How does a small protein take hold of a surface where greasy side chains lie among charges and exposed backbone? The nonpolar parts call for a close fit, while any polar group that gets covered needs a partner to replace the water it loses. That was the problem posed by our target, a DUF1854 domain-containing protein from Halothiobacillus.

The target sequence: MSPHEPILSIDPFGTLQLHRDAGNAVIDVVPVRAFPLSAPTRFIALVDGQGHEHCWIDDLATLPPETASRIETVLVQRELTPRIQRIRKVSSYATPSRWTLDTDRGPAELLLKTEDDIRHLPDGALLISDKFGLNYLITRQSELDQHSQRLLARFL

The starting design, a 66-residue minibinder: MSEKDVKRPEIFKIKNYIVLMFPKNPDSGLFHLNFFNLDTLREFEKYFEADSKEQLIELAKEYLSQ

A model of the two together, with the target as the first chain:
């Protein structure tokens, strides 16, 4: 076994984990691309929740295929979470409520079971889990149009 | 002579963001910063004019405080 290569896994919540100390220590890390548009598979840091860099990857192509695949899976999963661009309508202001959405992945319907499924994040971001466990992201509430903001406010 | 190697950015944390701070671009005179939000997993770029690394870090902190 090469001790110079990161040993990675993905937990059930989609978090990339770095294994150290022969598997006795597990650290949650995020892959952060230096140039996500121009060089999406190069210059990637694995960084922990305190901001400490644990690994710098010049090129995913230099890693064992299974290691590269785990990093790519997390990067792809990050891009698959739909971003809400507009809330067109809600079926009710009382939960359960069906929201008709425009997202960056096209039109969608979100089935909100309870207001507790709306998770407040820093900087006005919201993560909303629907009845089926699919997550939707509002990157910043203030950037939604006025109509969407009025609808959303009824559930906050 | 053209350099093709990317200089490694400095990486640090401000609040809930991972910040990648690149060396000053000699052509534009600007510093490129990439911000990665640990909570939303979203990222964005910002360019700053600064006289020093220390001033640049303070500008980034102020920007994120808005």
């Amino acid at each position: 076994m090469s001790p110079h290569e990161p040993i990675l896994s993905i937990d059930p919540f989609g978090t990339l984990q770095l294994h150290r100390d022969a598997g006795n220590a597990v650290i949650d890390v995020v892959p952060v691309r230096a140039f996500p548009l121009s060089a999406p598979t190069r210059f990637i840091a694995l960084v922990d929740g305190q901001g400490h860099e644990h690994c710098w990857i010049d090129d995913l192509a230099t890693l064992p295929p299974e290691t590269a695949s785990r990093i790519e899976t997390v990067l792809v999963q990050r891009e698959l979470t739909p971003r809400i661009q507009r809330i067109r309508k809600v079926s009710s202001y009382a939960t359960p409520s069906r929201w008709t959405l425009d997202t960056d992945r096209g039109p969608a319907e979100l089935l909100l079971k309870t207001e507790d499924d709306i998770r407040h994040l820093p900087d006005g971001a919201l993560l909303i889990s629907d009845k089926f466990g699919l997550n939707y992201l509002i990157t910043r509430q203030s950037e939604l149009d006025q109509h969407s903001q009025r609808l959303l406010a009824r559930f906050l | 002579m053209s350099e093709k190697d990317v200089k490694r950015p400095e990486i640090f944390k401000i609040k809930n963001y991972i910040v990648l701070m690149f060396p000053k671009n000699p052509d534009s005179g600007l510093f490129h910063l990439n911000f990665f939000n640990l909570d939303t997993l979203r990222e964005f770029e910002k360019y700053f004019e600064a006289d020093s690394k220390e001033q640049l870090i303070e500008l980034a902190k102020e920007y994120l405080s808005q």

Every structure here was computed, and every verdict on binding reflects the quality of a predicted interface, with no experiment behind it.

The binder presented four strands and their loops to a site that included the target's Val30, Val32 and Val47, with Arg33, Glu53 and Arg78 supplying charge. Each new design was made from the current lead and compared with it, beginning with the starting sequence.

## Design 1: position 18

Tyrosine in place of the binder's Ile18 was predicted to impair binding severely. From the second strand, isoleucine had rested against the target's Val47, whereas the tyrosine design could not be placed with confidence. The ring may have been too bulky, though there were no reliable contacts to confirm that.

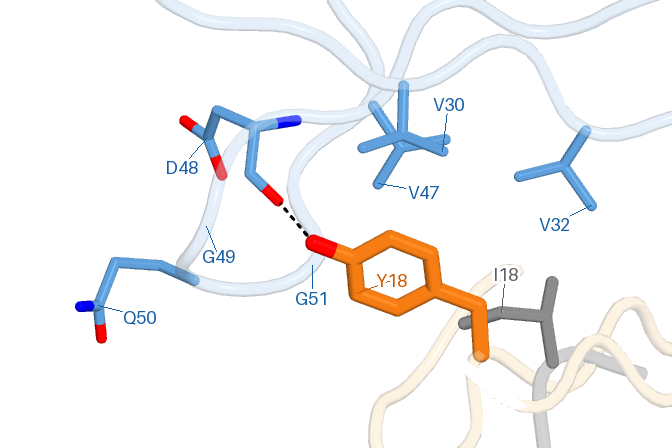
Tyrosine in place of Ile18 near the target's Val47 and Gly51, with the old side chain gray, the new one orange and target residues blue. In every panel, a dashed line is a polar contact in that particular model; the text counts only contacts that most of the models share.

## Design 2: position 16

Histidine in place of Asn16 left predicted binding essentially unchanged. This binder loop had only grazed the target's Pro122 and Asp123, and histidine made a hydrogen bond to Asp123. Such a bond may do little more than replace one to water. We kept asparagine.

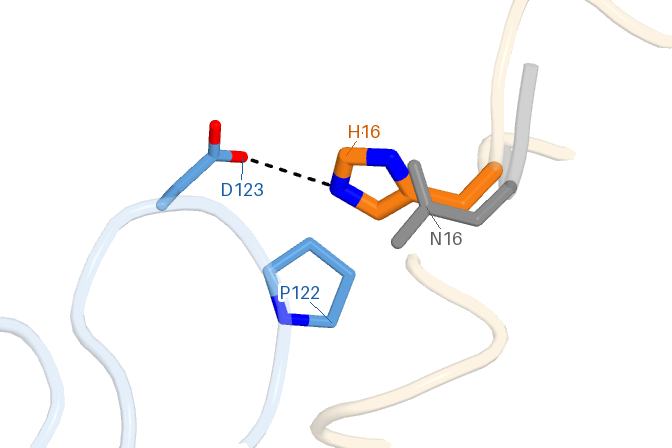
Histidine in place of Asn16, beside the target's Pro122 and Asp123.

## Design 3: position 42

Aspartate in place of the binder's Arg42 made no appreciable difference to predicted binding. The fourth-strand arginine had touched the target's Leu137 and Arg83, bringing like charges together. Aspartate removed that repulsion but held no lasting contact. Elsewhere, the binder's Glu43 gained a salt bridge to target Arg78, and its Leu20 left target Ala34. Gains and losses may have cancelled, and arginine stayed.

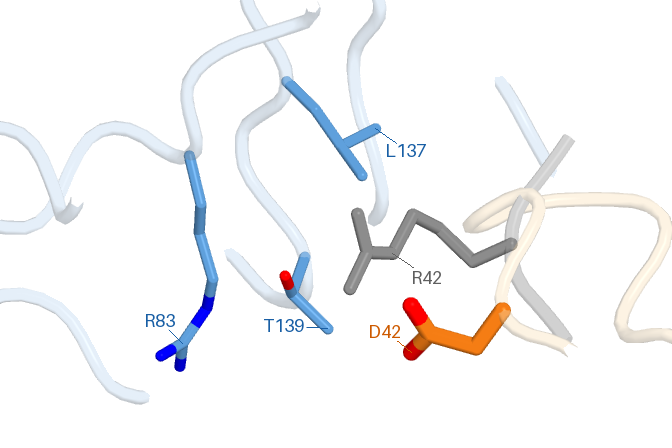
Aspartate in place of Arg42, with the target's Arg83, Leu137 and Thr139.

## Design 4: position 43

Glutamine in place of the binder's Glu43 was predicted to improve binding. Glutamate, on the fourth strand, had formed a salt bridge with the target's Arg33. Glutamine hydrogen-bonded to that residue's backbone instead, while preserving the contact with target Pro36. An amide can donate as well as accept hydrogen bonds and costs less to strip of water than a carboxylate, which may explain the gain. This became the current lead.

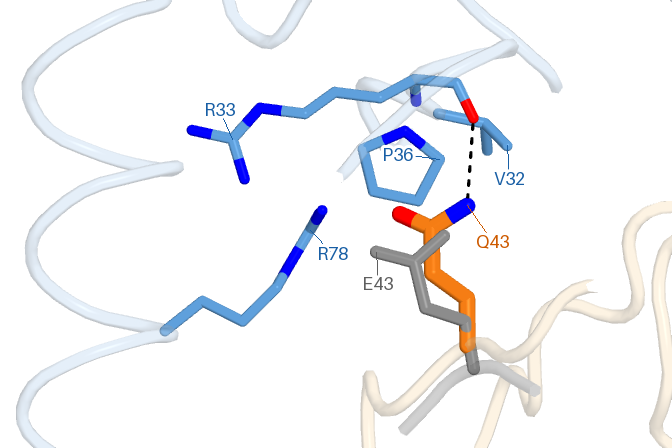
Glutamine in place of Glu43, near the target's Arg33 and Pro36.

## Design 5: position 8

With tyrosine in place of Arg8, predicted binding was impaired. From a binder loop, arginine had paired its charge with the target's Glu53 and lain against Trp56. Tyrosine sustained neither interaction, and the binder's Val6 and Asp39 lost touch with target Phe35 and Leu121, respectively. A long, positive side chain apparently suited this acid and ring better.

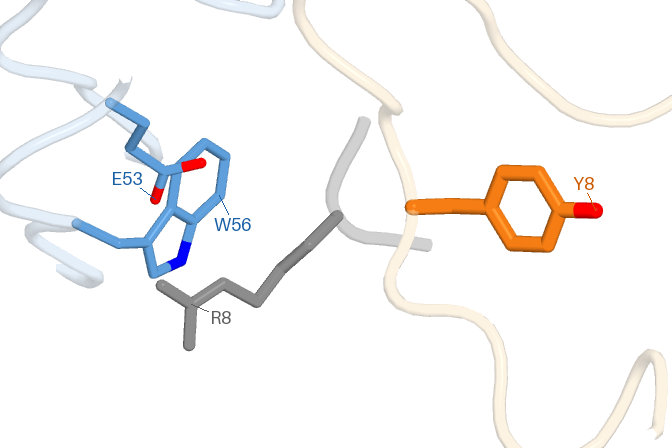
Tyrosine in place of Arg8, with the target's Glu53 and Trp56.

## Design 6: position 36

Alanine in place of the binder's Phe36 was predicted to impair binding sharply. The third-strand ring had spanned the target's Val30, Val32 and Arg78, but alanine reached only Val32. The binder shifted, and its Arg42 came away from target Leu137. The ring's broad nonpolar face had probably helped to seat the binder.

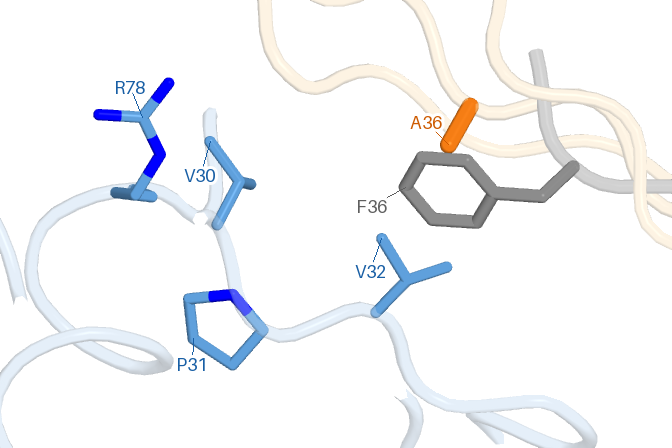
Alanine in place of Phe36, facing the target's Val30, Val32 and Arg78.

## Design 7: positions 42 and 66

Lysine in place of Arg42, together with serine in place of Gln66, was predicted to impair binding. Arginine had touched the target's Leu137, and the binder's terminal glutamine had brushed target Arg140. Neither replacement held a contact, and the binder's Asp39 and Thr40 slipped off target Leu121 and Leu137. Since aspartate had been tolerated at position 42, losing arginine was not a sufficient explanation.

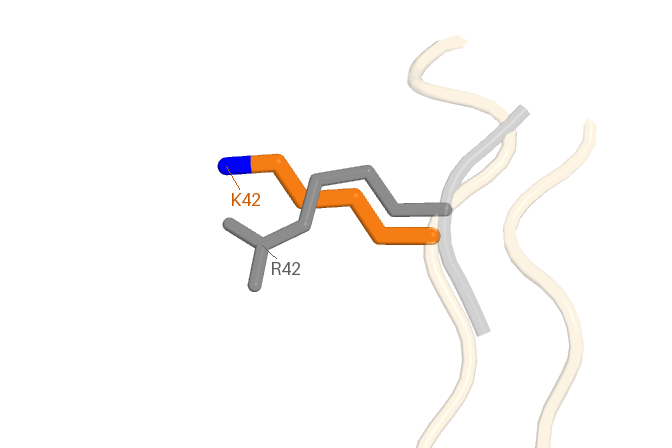
Lysine in place of Arg42, with the old binder overlaid on the new pose and no target residue near enough to draw.

## Design 8: position 41

Alanine in place of the binder's Leu41 impaired predicted binding. Both side chains touched the target's Arg78 from the fourth strand, but with alanine the binder moved, its Asp39 leaving target Leu121 and its Arg42 leaving target Leu137. The cost may have come from that movement, whose cause the contacts did not reveal.

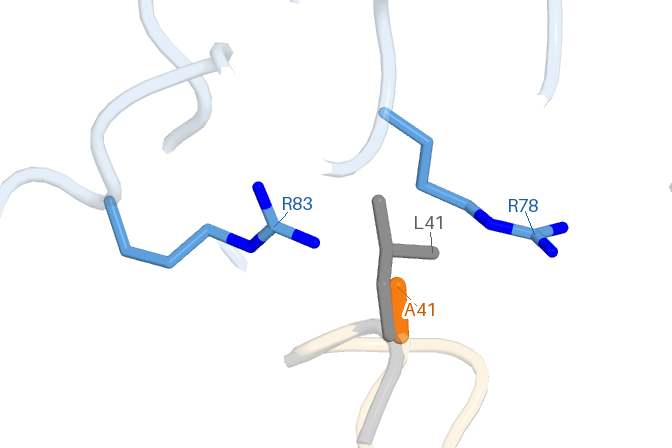
Alanine in place of Leu41 near the target's Arg78 and Arg83, with the old binder overlaid on the new pose.

## Design 9: positions 8 and 20

Lysine in place of Arg8 and tryptophan in place of Leu20 brought a large predicted impairment of binding. Lysine preserved the salt bridge to the target's Glu53 and the contact with Trp56. On the binder's second strand, tryptophan kept target Val32 and exchanged Ala34 for Ala45 and Trp56. The binder's Ile11 lost target Val47, while its Ile18 gained target Gly51. Crowding by tryptophan was plausible, but neither mutation was tested alone.

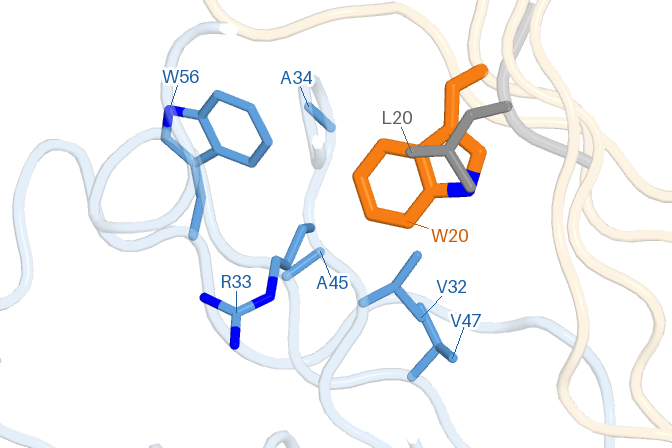
Tryptophan in place of Leu20, among the target's Val32, Ala34, Ala45 and Trp56.

## Design 10: positions 36 and 45

Tryptophan in place of both Phe36 and Glu45 in the binder was predicted to impair binding greatly. Phenylalanine had covered the target's Val30, Val32 and Arg78, while glutamate had only skimmed Pro36. No dependable binding arrangement emerged for the variant, so either large ring, or both, could have been responsible.

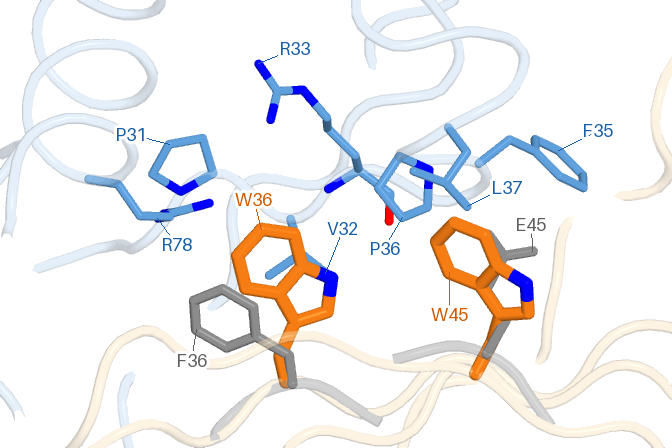
Tryptophan in place of Phe36 and Glu45, overlaid on the earlier design's pose near the target's Val32, Pro36 and Arg78.

## Design 11: position 6

Predicted binding was impaired by alanine in place of Val6. In its binder loop, valine had nestled against the target's Phe35 and Phe43, and alanine seemed too short to do so. The binder's Ile11, His32 and Arg42 also lost contacts, suggesting that this small hydrophobic patch steadied more distant parts of the interface.

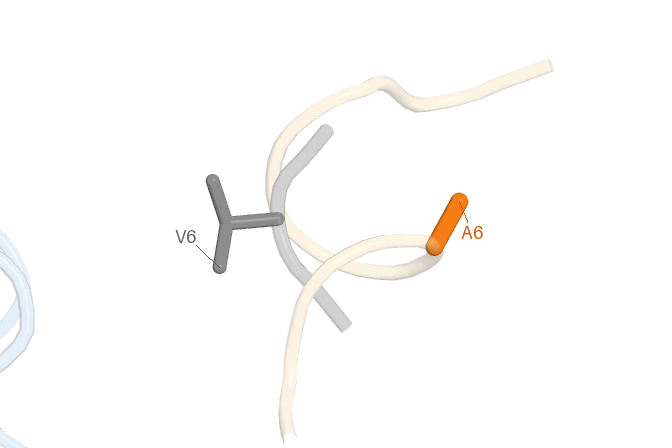
Alanine in place of Val6, with the old binder overlaid on the new pose and no target residue within drawing range.

## Design 12: positions 32 and 34

Tyrosine in place of His32, with valine in place of Asn34, was predicted to improve binding. Both sat on the binder's third strand. Asparagine had been hydrogen-bonding to the backbone of the target's Ala34. Now tyrosine bonded to that backbone and retained histidine's contact with target Phe35, while valine lay against Ala34.

The pair thus seemed to add nonpolar cover while leaving the backbone a partner, though neither mutation could take sole credit. The binder's Glu3 also gained a hydrogen bond to target Ser38, its Phe22 traded target Phe35 for Trp56, and its Leu20 and Asp39 lost some packing. Both mutations joined Gln43 in the current lead.

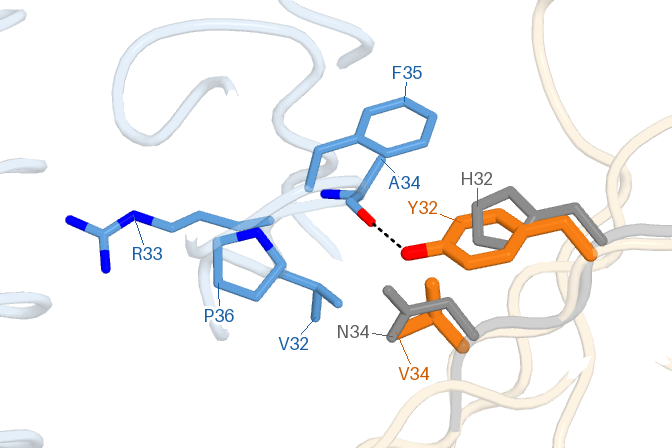
Tyrosine in place of His32 and valine in place of Asn34, beside the target's Ala34 and Phe35.

## Design 13: position 18

Serine in place of the binder's Ile18 was predicted to impair binding. It exchanged packing against the target's Val47 for a hydrogen bond to the backbone of Gly51. The binder's Ile11 also left Val47, its Lys13 lost the bond to target Gly49, and its Leu38 moved from target Val30 to Gly51. Considering the earlier tyrosine too, this spot appeared to prefer a medium-sized aliphatic group.

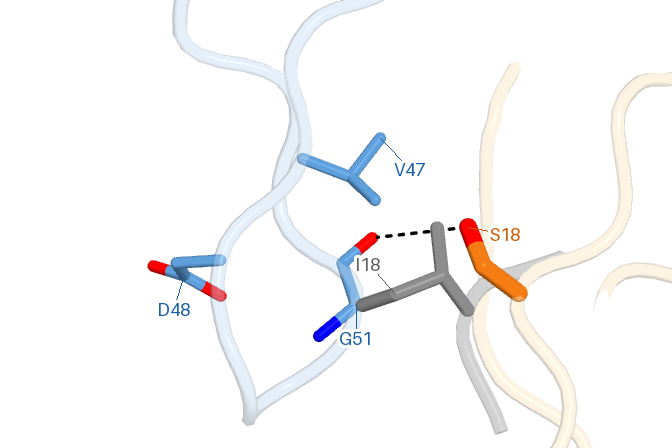
Serine in place of Ile18, with the target's Val47, Asp48 and Gly51.

## Design 14: positions 41 and 45

Combining tyrosine in place of Leu41 with arginine in place of Glu45 impaired predicted binding. Tyrosine kept the target's Arg78 and reached Leu137, which the binder's Thr40 no longer touched. Arginine gave up glutamate's contact with target Pro36, while the binder's Asp39 picked up target Thr139. These exchanges did not single out either mutation.

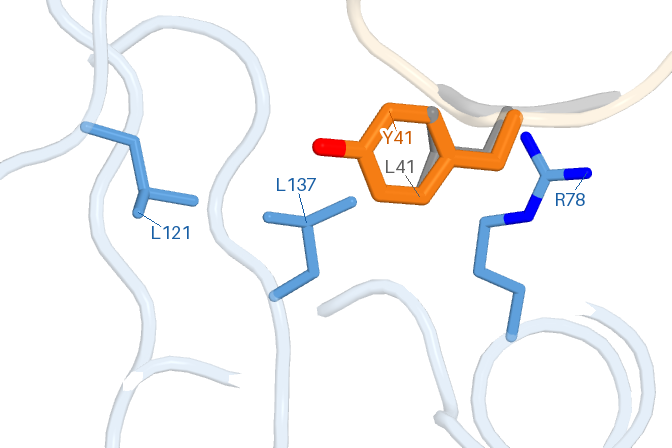
Tyrosine in place of Leu41 near the target's Arg78, Leu121 and Leu137, with the old binder overlaid on the new pose.

## Design 15: positions 18 and 36

Alanine in place of Ile18 and glycine in place of Phe36 were together predicted to impair binding. Alanine still touched the target's Val47, but glycine lost Val30 and Arg78 and scarcely met Val32. The binder's Leu41 and Gln43 gained packing on target Val30 and Arg33, and its Glu3 lost the bond to target Ser38. The earlier alanine at position 36 made the missing ring a likely contributor.

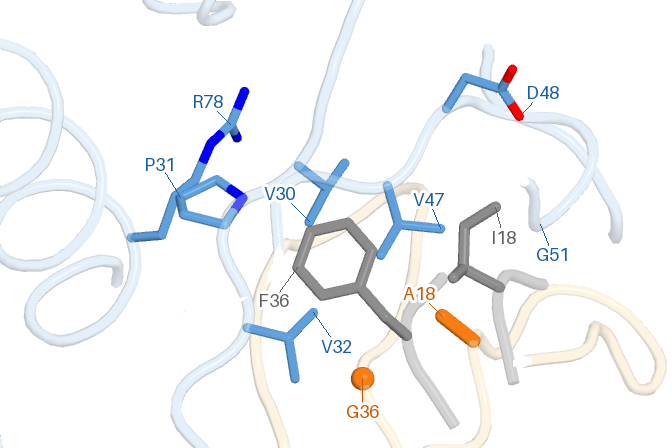
Glycine in place of Phe36 and alanine in place of Ile18, with the target's Val30, Val32, Val47 and Arg78.

## Design 16: positions 30 and 41

Glycine in place of Leu30 and serine in place of Leu41 left predicted binding about the same. The binder's loop position 30 had no persistent contact before or after, and serine touched the target's Arg78 as leucine had. Leucine's bulk was therefore dispensable in this setting, and why alanine had fared worse remained unclear. Neither mutation was kept.

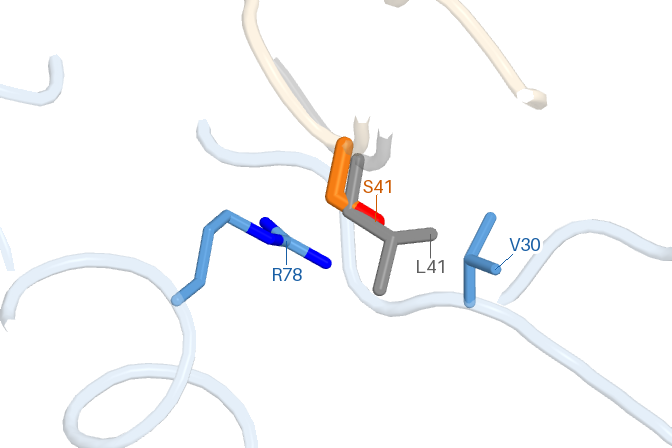
Serine in place of Leu41, with the target's Val30 and Arg78.

## Design 17: position 15

Methionine in place of Lys15 was essentially neutral for predicted binding. Neither residue engaged the target steadily from this binder loop. The binder's Thr40 lost target Leu137 and its Arg42 lost a hydrogen bond to the backbone of target Thr81, at no evident cost. The current lead stood.

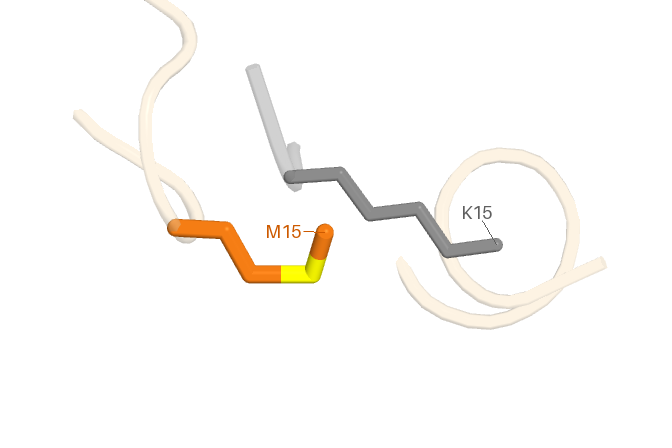
Methionine in place of Lys15, with no target residue close enough to show.

## What the target asked for

Design 12 was the best overall, carrying Tyr32, Val34 and Gln43. Its modelled interface was confident, and it was predicted to bind far better than the starting design.

Its sequence: MSEKDVKRPEIFKIKNYIVLMFPKNPDSGLFYLVFFNLDTLRQFEKYFEADSKEQLIELAKEYLSQ

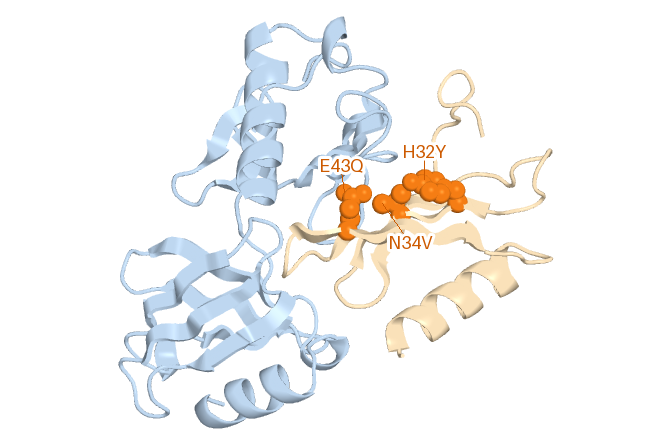
The final complex, with the target pale blue, the binder pale orange and side chains that differ from the start as orange spheres.

The predictions favored well-fitted nonpolar side chains on the binder: Phe36 across the target's Val30, Val32 and Arg78, Ile18 against target Val47, and Val6 against target Phe35 and Phe43. They also favored partners for the target's backbone, with the binder's neutral Gln43 at Arg33 and its Tyr32, accompanied by Val34, at Ala34. At binder position 8, arginine suited the target's Glu53 and Trp56. Binder positions 15, 16 and 42 each tolerated a substitution, while position 41 gave mixed results.

The predictions argued against shrinking binder positions 6, 18 or 36, and against tyrosine at 8 or 18. Tryptophans at 20, 36 and 45 also fared badly, though only ever in paired mutations. Overall, they favored a binder that covered the target's nonpolar patches without excess bulk and met its exposed backbone with neutral hydrogen-bonding groups.